The target is an S4 domain protein from Eubacteriales: MKEVKRVFIDTDFIKLDNLLKLGGIVQTGGQAKVMIQNGEVTLNGYTCEMRNKKIKNGDKVETPNHIIEVYYK

The starting design is an antibody Fv, with VH and VL each numbered sequentially: VH: EVQLVESGGGLVQPGGSLRLSCSASGFTFSKHAMHWVRQVPGKGLVWISFTSNLGSNTAYADSVRGRFIISRDNAKNTLYLEMNNLRGEDTAVYYCARKVHGLDDWGQGTLVTVSS VL: DIQLTQSPDSLAVSLGERATINCKSSQSDPDVDDGDKIFNWYQQRPGQPPRLLIHWVSNRASGVPDRFSGSGFGTDFTLTITSLQAEDVAIYYCQQGYKSIRTFGQGTKLEIK

In silico complex, binder last:
Amino acid sequence: MKEVKRVFIDTDFIKLDNLLKLGGIVQTGGQAKVMIQNGEVTLNGYTCEMRNKKIKNGDKVETPNHIIEVYYK
Amino acid sequence: EVQLVESGGGLVQPGGSLRLSCSASGFTFSKHAMHWVRQVPGKGLVWISFTSNLGSNTAYADSVRGRFIISRDNAKNTLYLEMNNLRGEDTAVYYCARKVHGLDDWGQGTLVTVSS
Amino acid sequence: DIQLTQSPDSLAVSLGERATINCKSSQSDPDVDDGDKIFNWYQQRPGQPPRLLIHWVSNRASGVPDRFSGSGFGTDFTLTITSLQAEDVAIYYCQQGYKSIRTFGQGTKLEIK
Repeated sequence: MKEVKRVFIDTDFIKLDNLLKLGGIVQTGGQAKVMIQNGEVTLNGYTCEMRNKKIKNGDKVETPNHIIEVYYK
Repeated sequence: EVQLVESGGGLVQPGGSLRLSCSASGFTFSKHAMHWVRQVPGKGLVWISFTSNLGSNTAYADSVRGRFIISRDNAKNTLYLEMNNLRGEDTAVYYCARKVHGLDDWGQGTLVTVSS
Repeated sequence: DIQLTQSPDSLAVSLGERATINCKSSQSDPDVDDGDKIFNWYQQRPGQPPRLLIHWVSNRASGVPDRFSGSGFGTDFTLTITSLQAEDVAIYYCQQGYKSIRTFGQGTKLEIK
């Protein structure tokens, strides 16, 4: 049902709010903050409300309409 | 002014069911996650459940998982807690609360008494 | 899973003096910097619903006097009330969010000495 997006990073991690922007889920950091802090985002099956959470290779982030799979380049 | 008004509390027998409502006004309801918290009179606060602002994610305390169902109707500005298979330990004042930075706004609570 | 232990369970402090309430969490998240953790403090006066005092470890909620402050690192968190006032008589609760769960501490009763 949800669209799967694969995001490739060339660093050890990316912060959750930046991941949502890089993946095209939101356009601004403010939009990311609202979505995250209102509990609409899960990390590996658990709700994550911390916009600065470090997301790493192999992590799976889910939003209302998308699944983001994170991979190291 | 933010207002949260709980209703639906009362006396119920063990094994019974109740549905609590929380009517919200003074803010854009659909932009905020909502929580239920309970408190046995004279005791501490116990978190029960939350639902995200769109209702896409929920979570429950272990003590209520499988018996309680949180839901929201954003068109009616109302939060719900369906409580099934009630037990004596569920006797408490139930608060709804609005998440902004923490649980920033609270209702006055509704008393649920589970007794035979 | 998460346990929050407050200390002390109760304390009595003279007007104008300093009160310190500690809260220890049973777990820490290494992937979140200390200041970005979901850790809050609430005040509950007799007969009233709880009131948010501090959110995100150290940020005062709207309308909260600056005599209230919060701090914390790792698993150890502190609420400090300077220049204690009569209206500060209440029960104080810490709260932590982790994964999908919220947990309250057991509460600390603050009285005037």

Every structure and binding outcome described here is a computed prediction, and none comes from measurement.

## Round 1: VH position 52

VH Ser52→His is predicted to bind more weakly than the starting design. The serine, in CDR-H2, lies against the target's Gly39 and Glu40 and hydrogen-bonds to the glutamate. The histidine variant has no reliable pose, so its contacts cannot be read, though a ring may simply be too large this close to the target. Serine stays.

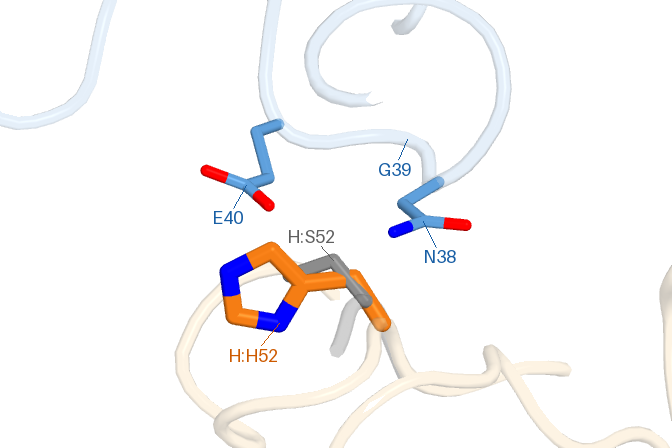
VH Ser52→His beside the target's Asn38, Gly39 and Glu40, with the old side chain gray, the new one orange and target residues blue. The close-ups each come from a single predicted structure, whose polar contacts are dashed; some don't hold up in repeat predictions, and the text doesn't count them.

## Round 2: VH position 53

VH Asn53→Leu scores above the starting design. Leucine packs against the target's Asn38 and Glu40, as asparagine did, and keeps the backbone hydrogen bond to Glu40, but the main-chain bond with Asn38 goes. Nearby, VH Phe50 gains contact with Gly39, while VH Lys31 loses its backbone bond to Asn38 and VH Ser52 no longer packs on Gly39 and Glu40.

The asparagine was bonding through its backbone, so its amide may have been dispensable, and leucine probably covers the same surface at a lower cost in desolvation. This becomes the best design so far.

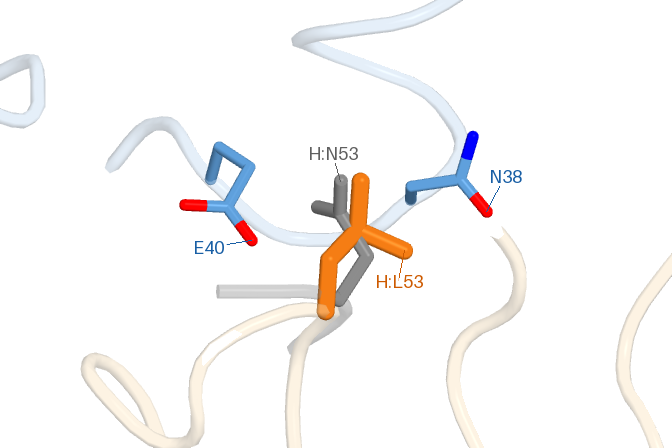
VH Asn53→Leu with the target's Asn38 and Glu40.

## Round 3: VL position 99

With VL Lys99→Leu, the design falls far below the best so far. This CDR-L3 lysine rests against the target's Tyr46, as a long run of methylenes readily does on an aromatic ring. The leucine variant cannot be placed with confidence, which leaves the cause open: it is shorter, branched and uncharged. Lysine is retained.

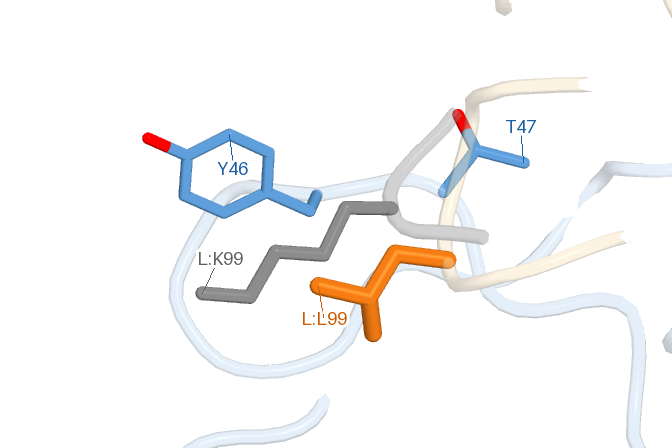
VL Lys99→Leu near the target's Tyr46 and Thr47.

## Round 4: VL position 38

VL Ile38→Pro is predicted to bind more tightly than the best design so far. In CDR-L1, isoleucine packed against the target's Glu49 and Met50, whereas proline touches only the methionine. VH Asn57 gains a hydrogen bond to the target's Thr47. Lost are the VH Ser56 hydrogen bond to Glu40, a salt bridge from VL Asp33 to Lys54, and a main-chain bond between VL Ser100 and Thr47.

These contacts alone do not explain the gain, though proline may steady the loop while still offering Met50 a nonpolar surface. It is carried forward with VH Leu53.

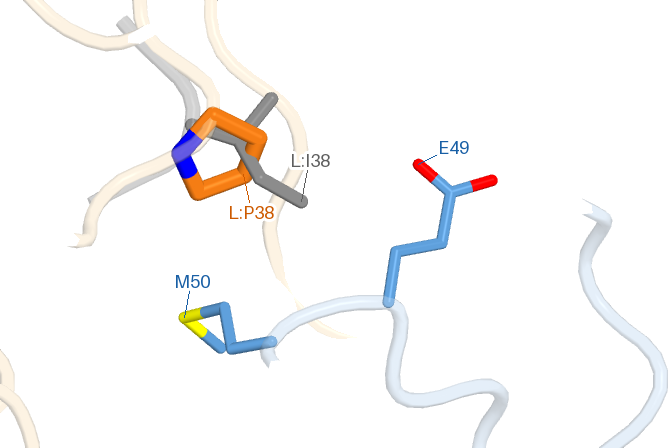
VL Ile38→Pro with the target's Glu49 and Met50.

## Round 5: VH position 52

Predicted binding is much weaker with VH Ser52→Glu than in the best design so far. The hydrogen bond to the target's Glu40 disappears, and the glutamate only grazes Asn38 and Gly39. Its neighbours suffer too: VH Ala33 and VH Leu53 lose their backbone bonds to Asn38 and Glu40 respectively, and VH Phe50 comes off Gly39. Replacing a small donor with a long acid, next to an acid on the target, seems to unseat the whole patch. The swap is dropped.

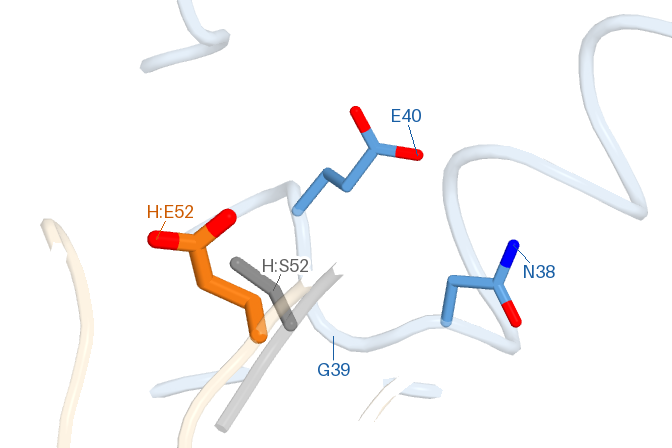
VH Ser52→Glu beside the target's Asn38, Gly39 and Glu40.

## Round 6: VH position 31

VH Lys31→Arg scores about level with the best design so far. Since round 2, this CDR-H1 lysine has only brushed the target's Asn38, and arginine does the same. Neither has a partner for its charge on the target, which probably explains the indifference. Lysine remains.

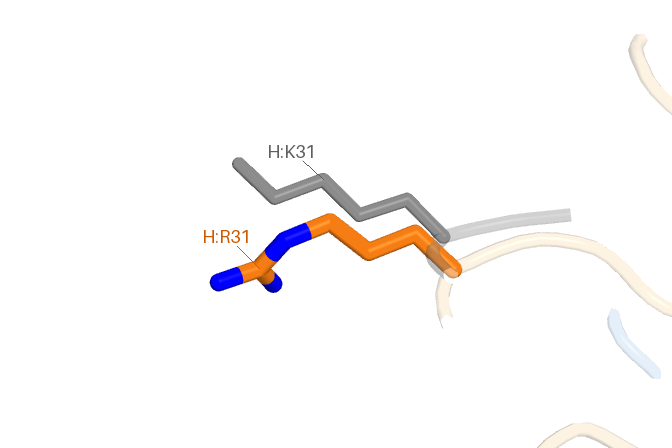
VH Lys31→Arg, with no target residue near enough to draw.

## Round 7: VH position 52

VH Ser52→Asp scores far below the best design so far. Where serine hydrogen-bonded to the target's Glu40, aspartate puts one negative charge close to another. The backbone bonds from VH Ala33 to Asn38 and from VH Leu53 to Glu40 are lost again. Shortening the acid is no remedy, and with the histidine result this suggests that the site needs a small, neutral donor. Serine is kept.

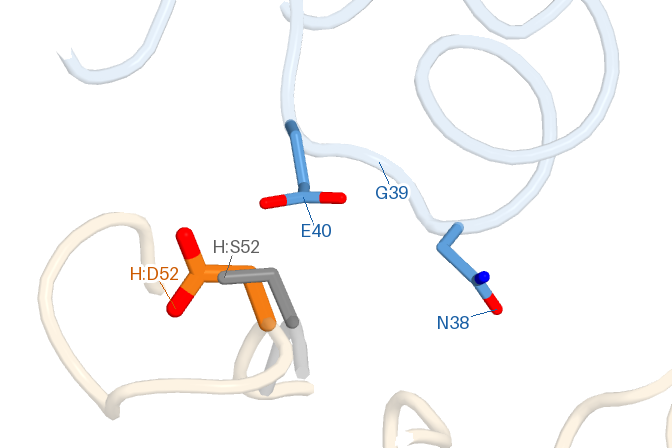
VH Ser52→Asp beside the target's Asn38, Gly39 and Glu40.

## Round 8: VL position 100

The VL Ser100→Phe variant is predicted to bind more weakly than the best design so far. The CDR-L3 serine hydrogen-bonds to the backbone of the target's Thr47. Phenylalanine gives up that bond and spreads across Gln37, Asn38, Gly39, Thr47 and Glu49. It touches more of the target, but that surface is largely polar, and covering it with a ring apparently does not repay the lost bond. The serine stays.

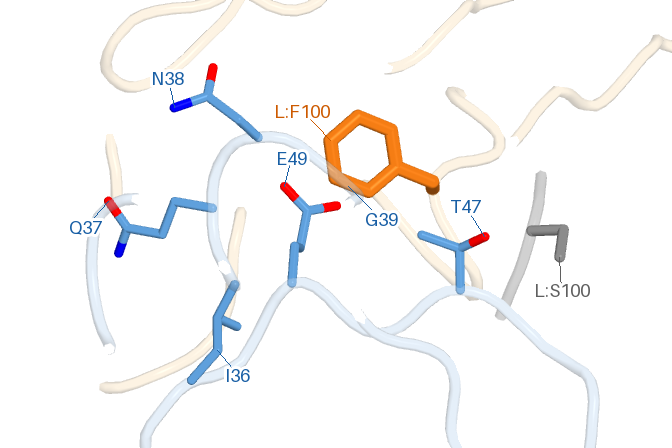
VL Ser100→Phe, with the old binder laid onto the new pose, among the target's Ile36, Gln37, Asn38, Gly39, Thr47 and Glu49.

## Round 9: VL position 36

VL Asp36→Phe puts the design far below the best so far. This CDR-L1 aspartate both packs against the target's Asn52 and hydrogen-bonds to it. Phenylalanine keeps the packing but has no polar group to offer, so the asparagine is probably covered without being satisfied. The swap is discarded.

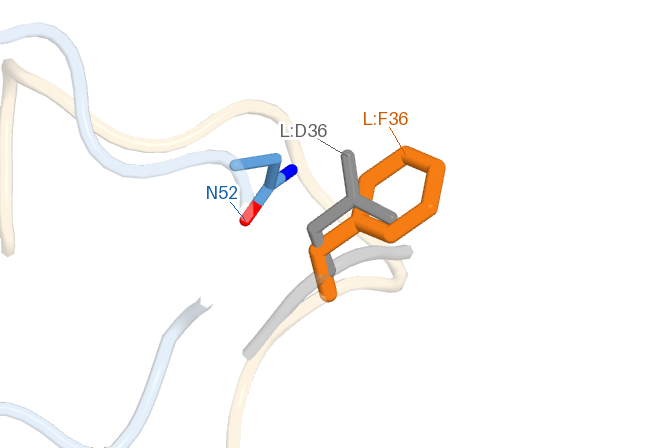
VL Asp36→Phe with the target's Asn52.

## Round 10: VH position 57

Against the best design so far, VH Asn57→Thr is predicted to bind much more weakly. From CDR-H2, the asparagine hydrogen-bonds to the backbone of the target's Gly39 and to Thr47, linking separate stretches of target loop. Threonine hardly reaches either. It is polar too, but its shorter, branched side chain seems unable to span the gap as an amide does. Asparagine is retained.

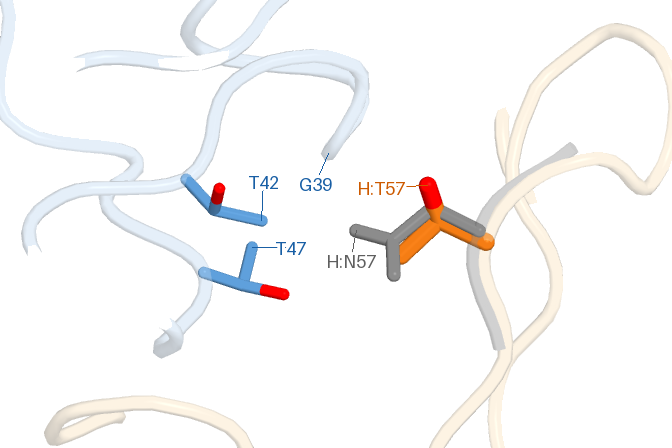
VH Asn57→Thr near the target's Gly39, Thr42 and Thr47.

## Round 11: VH position 50

VH Phe50→Tyr scores far below the best design so far. The CDR-H2 phenylalanine lies on the target's Gly39 and Thr47. Tyrosine stays on Thr47 and adds a hydrogen bond to it, but loses Gly39. A glycine lets a ring come close to the backbone, and accommodating the hydroxyl may spoil that fit, although so large a drop is hard to explain from the contacts alone. Phenylalanine stays.

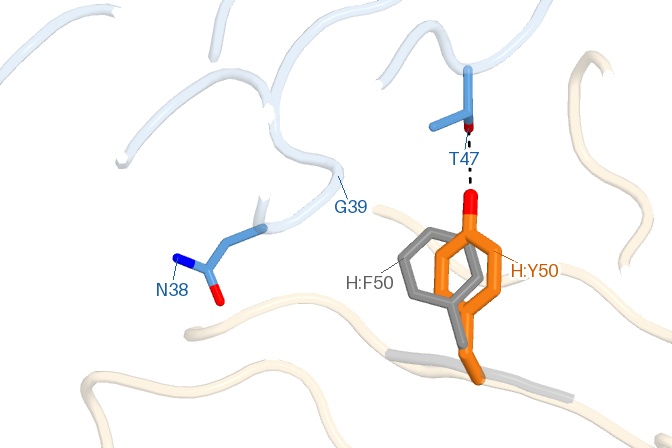
VH Phe50→Tyr with the target's Asn38, Gly39 and Thr47.

## Round 12: VH position 33

With VH Ala33→Gln, predicted binding is much weaker than in the best design so far. The CDR-H1 alanine packs on the target's Asn38 and bonds to it through its own backbone. Glutamine still packs there, but bonds instead to the backbone of Asn38 and also to Glu49, while VH Phe50 loses Gly39. The longer side chain probably crowds a close-fitting spot, and its new bonds do not compensate. Alanine is kept.

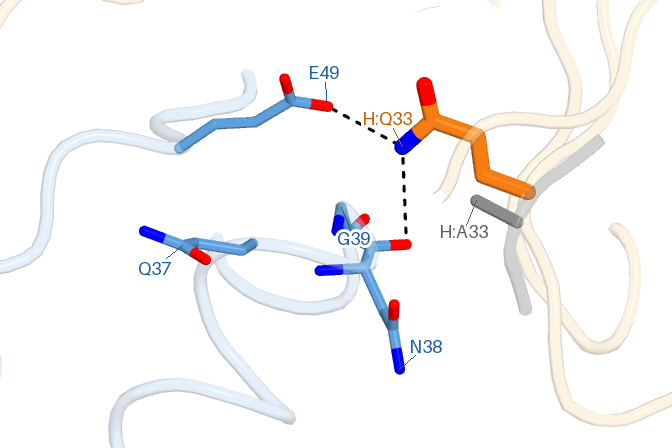
VH Ala33→Gln among the target's Gln37, Asn38, Gly39 and Glu49.

## Round 13: VL position 99

VL Lys99→Met scores below the best design so far. Methionine packs on the target's Tyr46 just as lysine does, so the contacts do not account for the difference. It costs less than leucine did, which hints that a long, unbranched chain helps. Both replacements lack the positive charge, which may matter as well. Lysine stays in place.

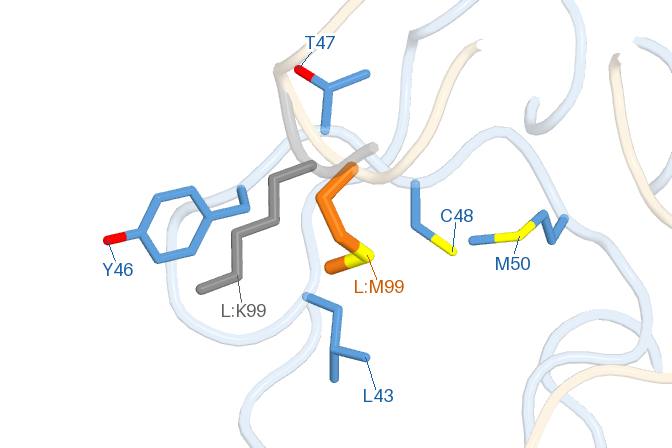
VL Lys99→Met with the target's Tyr46 and nearby Leu43, Thr47, Cys48 and Met50.

## Round 14: VL position 36

VL Asp36→Ser is predicted to bind more weakly than the best design so far. The hydrogen bond and packing with the target's Asn52 give way to glancing contact with Met50 and Asn52. Serine is less damaging than phenylalanine, but both lose the bond, suggesting that this position needs an acceptor with enough reach. Aspartate remains.

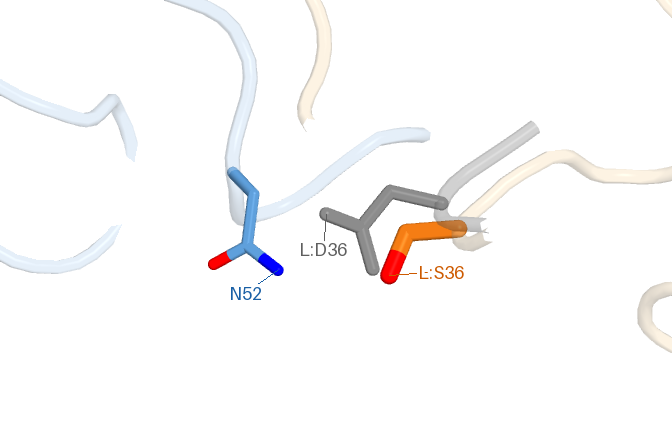
VL Asp36→Ser with the target's Asn52.

## Round 15: VL position 102

The VL Arg102→Tyr variant scores above the best design so far. In CDR-L3, arginine formed a salt bridge with the target's Glu49. Tyrosine hydrogen-bonds to that glutamate and also packs against it, and VL Ser100 recovers the main-chain bond with Thr47 that it lost in round 4. A salt bridge carries a heavy desolvation cost, and the more rigid tyrosine may satisfy the acid more cheaply while seating the loop better. It joins VH Leu53 and VL Pro38.

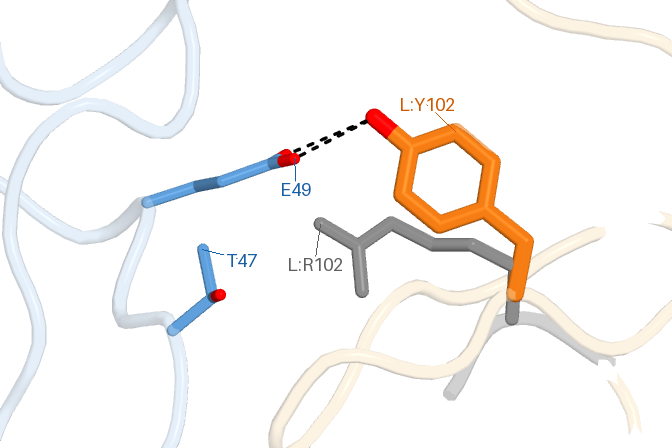
VL Arg102→Tyr with the target's Thr47 and Glu49.

## Round 16: VL position 30

VL Pro30→Glu leaves predicted binding about the same as in the best design so far. The CDR-L1 proline only skims the target's Lys54, and glutamate finds no lasting contact, while VL Asp31 stops packing on Lys54. Adding an acid near the target's lysines evidently achieves little unless it pairs with one. Proline is retained.

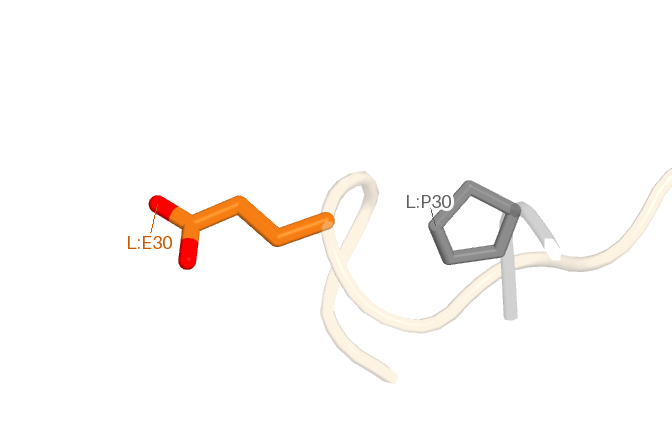
VL Pro30→Glu, with the old binder laid onto the new pose and no target residue near enough to draw.

## Round 17: VH position 31

VH Lys31→Ser scores much the same as the best design so far. Serine, like lysine and arginine, makes only marginal contact with the target's Asn38. Neither length nor charge seems to count for much at this edge of the interface, and the lysine stays.

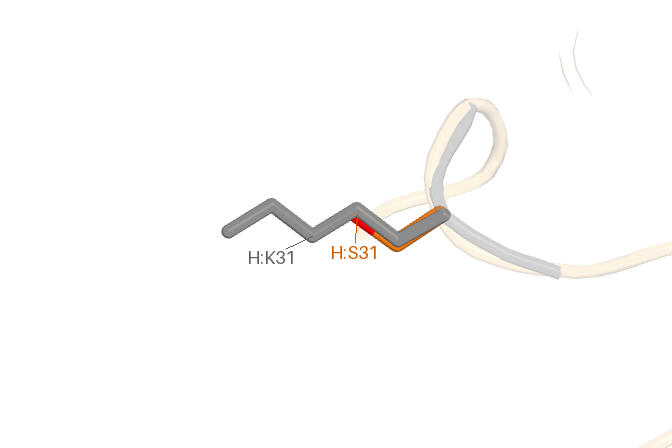
VH Lys31→Ser, with no target residue close enough to be shown.

## What the target wants

The best design overall comes from round 15 and carries VH Asn53→Leu + VL Ile38→Pro + VL Arg102→Tyr. It is predicted to bind much more tightly than the starting design, with a confidently modelled interface.

Its sequence is: VH: EVQLVESGGGLVQPGGSLRLSCSASGFTFSKHAMHWVRQVPGKGLVWISFTSLLGSNTAYADSVRGRFIISRDNAKNTLYLEMNNLRGEDTAVYYCARKVHGLDDWGQGTLVTVSS VL: DIQLTQSPDSLAVSLGERATINCKSSQSDPDVDDGDKPFNWYQQRPGQPPRLLIHWVSNRASGVPDRFSGSGFGTDFTLTITSLQAEDVAIYYCQQGYKSIYTFGQGTKLEIK

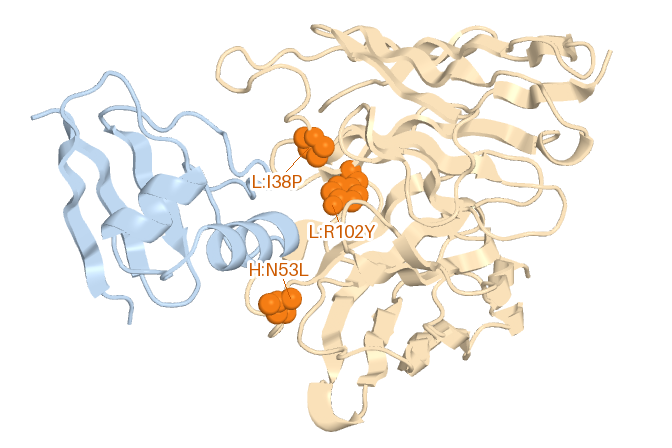
The whole final complex, with the target pale blue, the binder pale orange and the side chains that differ from the start as orange spheres.

Around the target's Asn38, Gly39 and Glu40, the predictions favor a close fit from VH. That means a small residue at VH 33, phenylalanine at VH 50, a small neutral donor at VH 52, leucine packing at VH 53, and an amide at VH 57 that reaches both Gly39 and Thr47.

Along the target's Tyr46 to Asn52, they favor lysine at VL 99 on Tyr46, a small hydroxyl at VL 100 for Thr47, tyrosine at VL 102 for Glu49, proline at VL 38 on Met50, and aspartate at VL 36 for Asn52.

Other modelled contacts were never tested by a swap. VH Lys99 bonds to the backbone of the target's Gln37 and pairs with Glu49, VL Val32 and VL Trp56 pack on Met50, and VL Asp29 and VL Asp31 form salt bridges with Lys53 and Lys56 respectively.

The predictions argue against acids at VH 52 beside the target's Glu40, extra bulk at VH 33, 50 or 52, nonpolar replacements for VL Lys99, and phenylalanine or shorter side chains in place of the hydrogen-bonding residues where these were tried. VH 31 and VL 30 appear to offer little. Across the interface, the predictions favor preserving the close fit and its well-placed hydrogen bonds over simply adding contacts.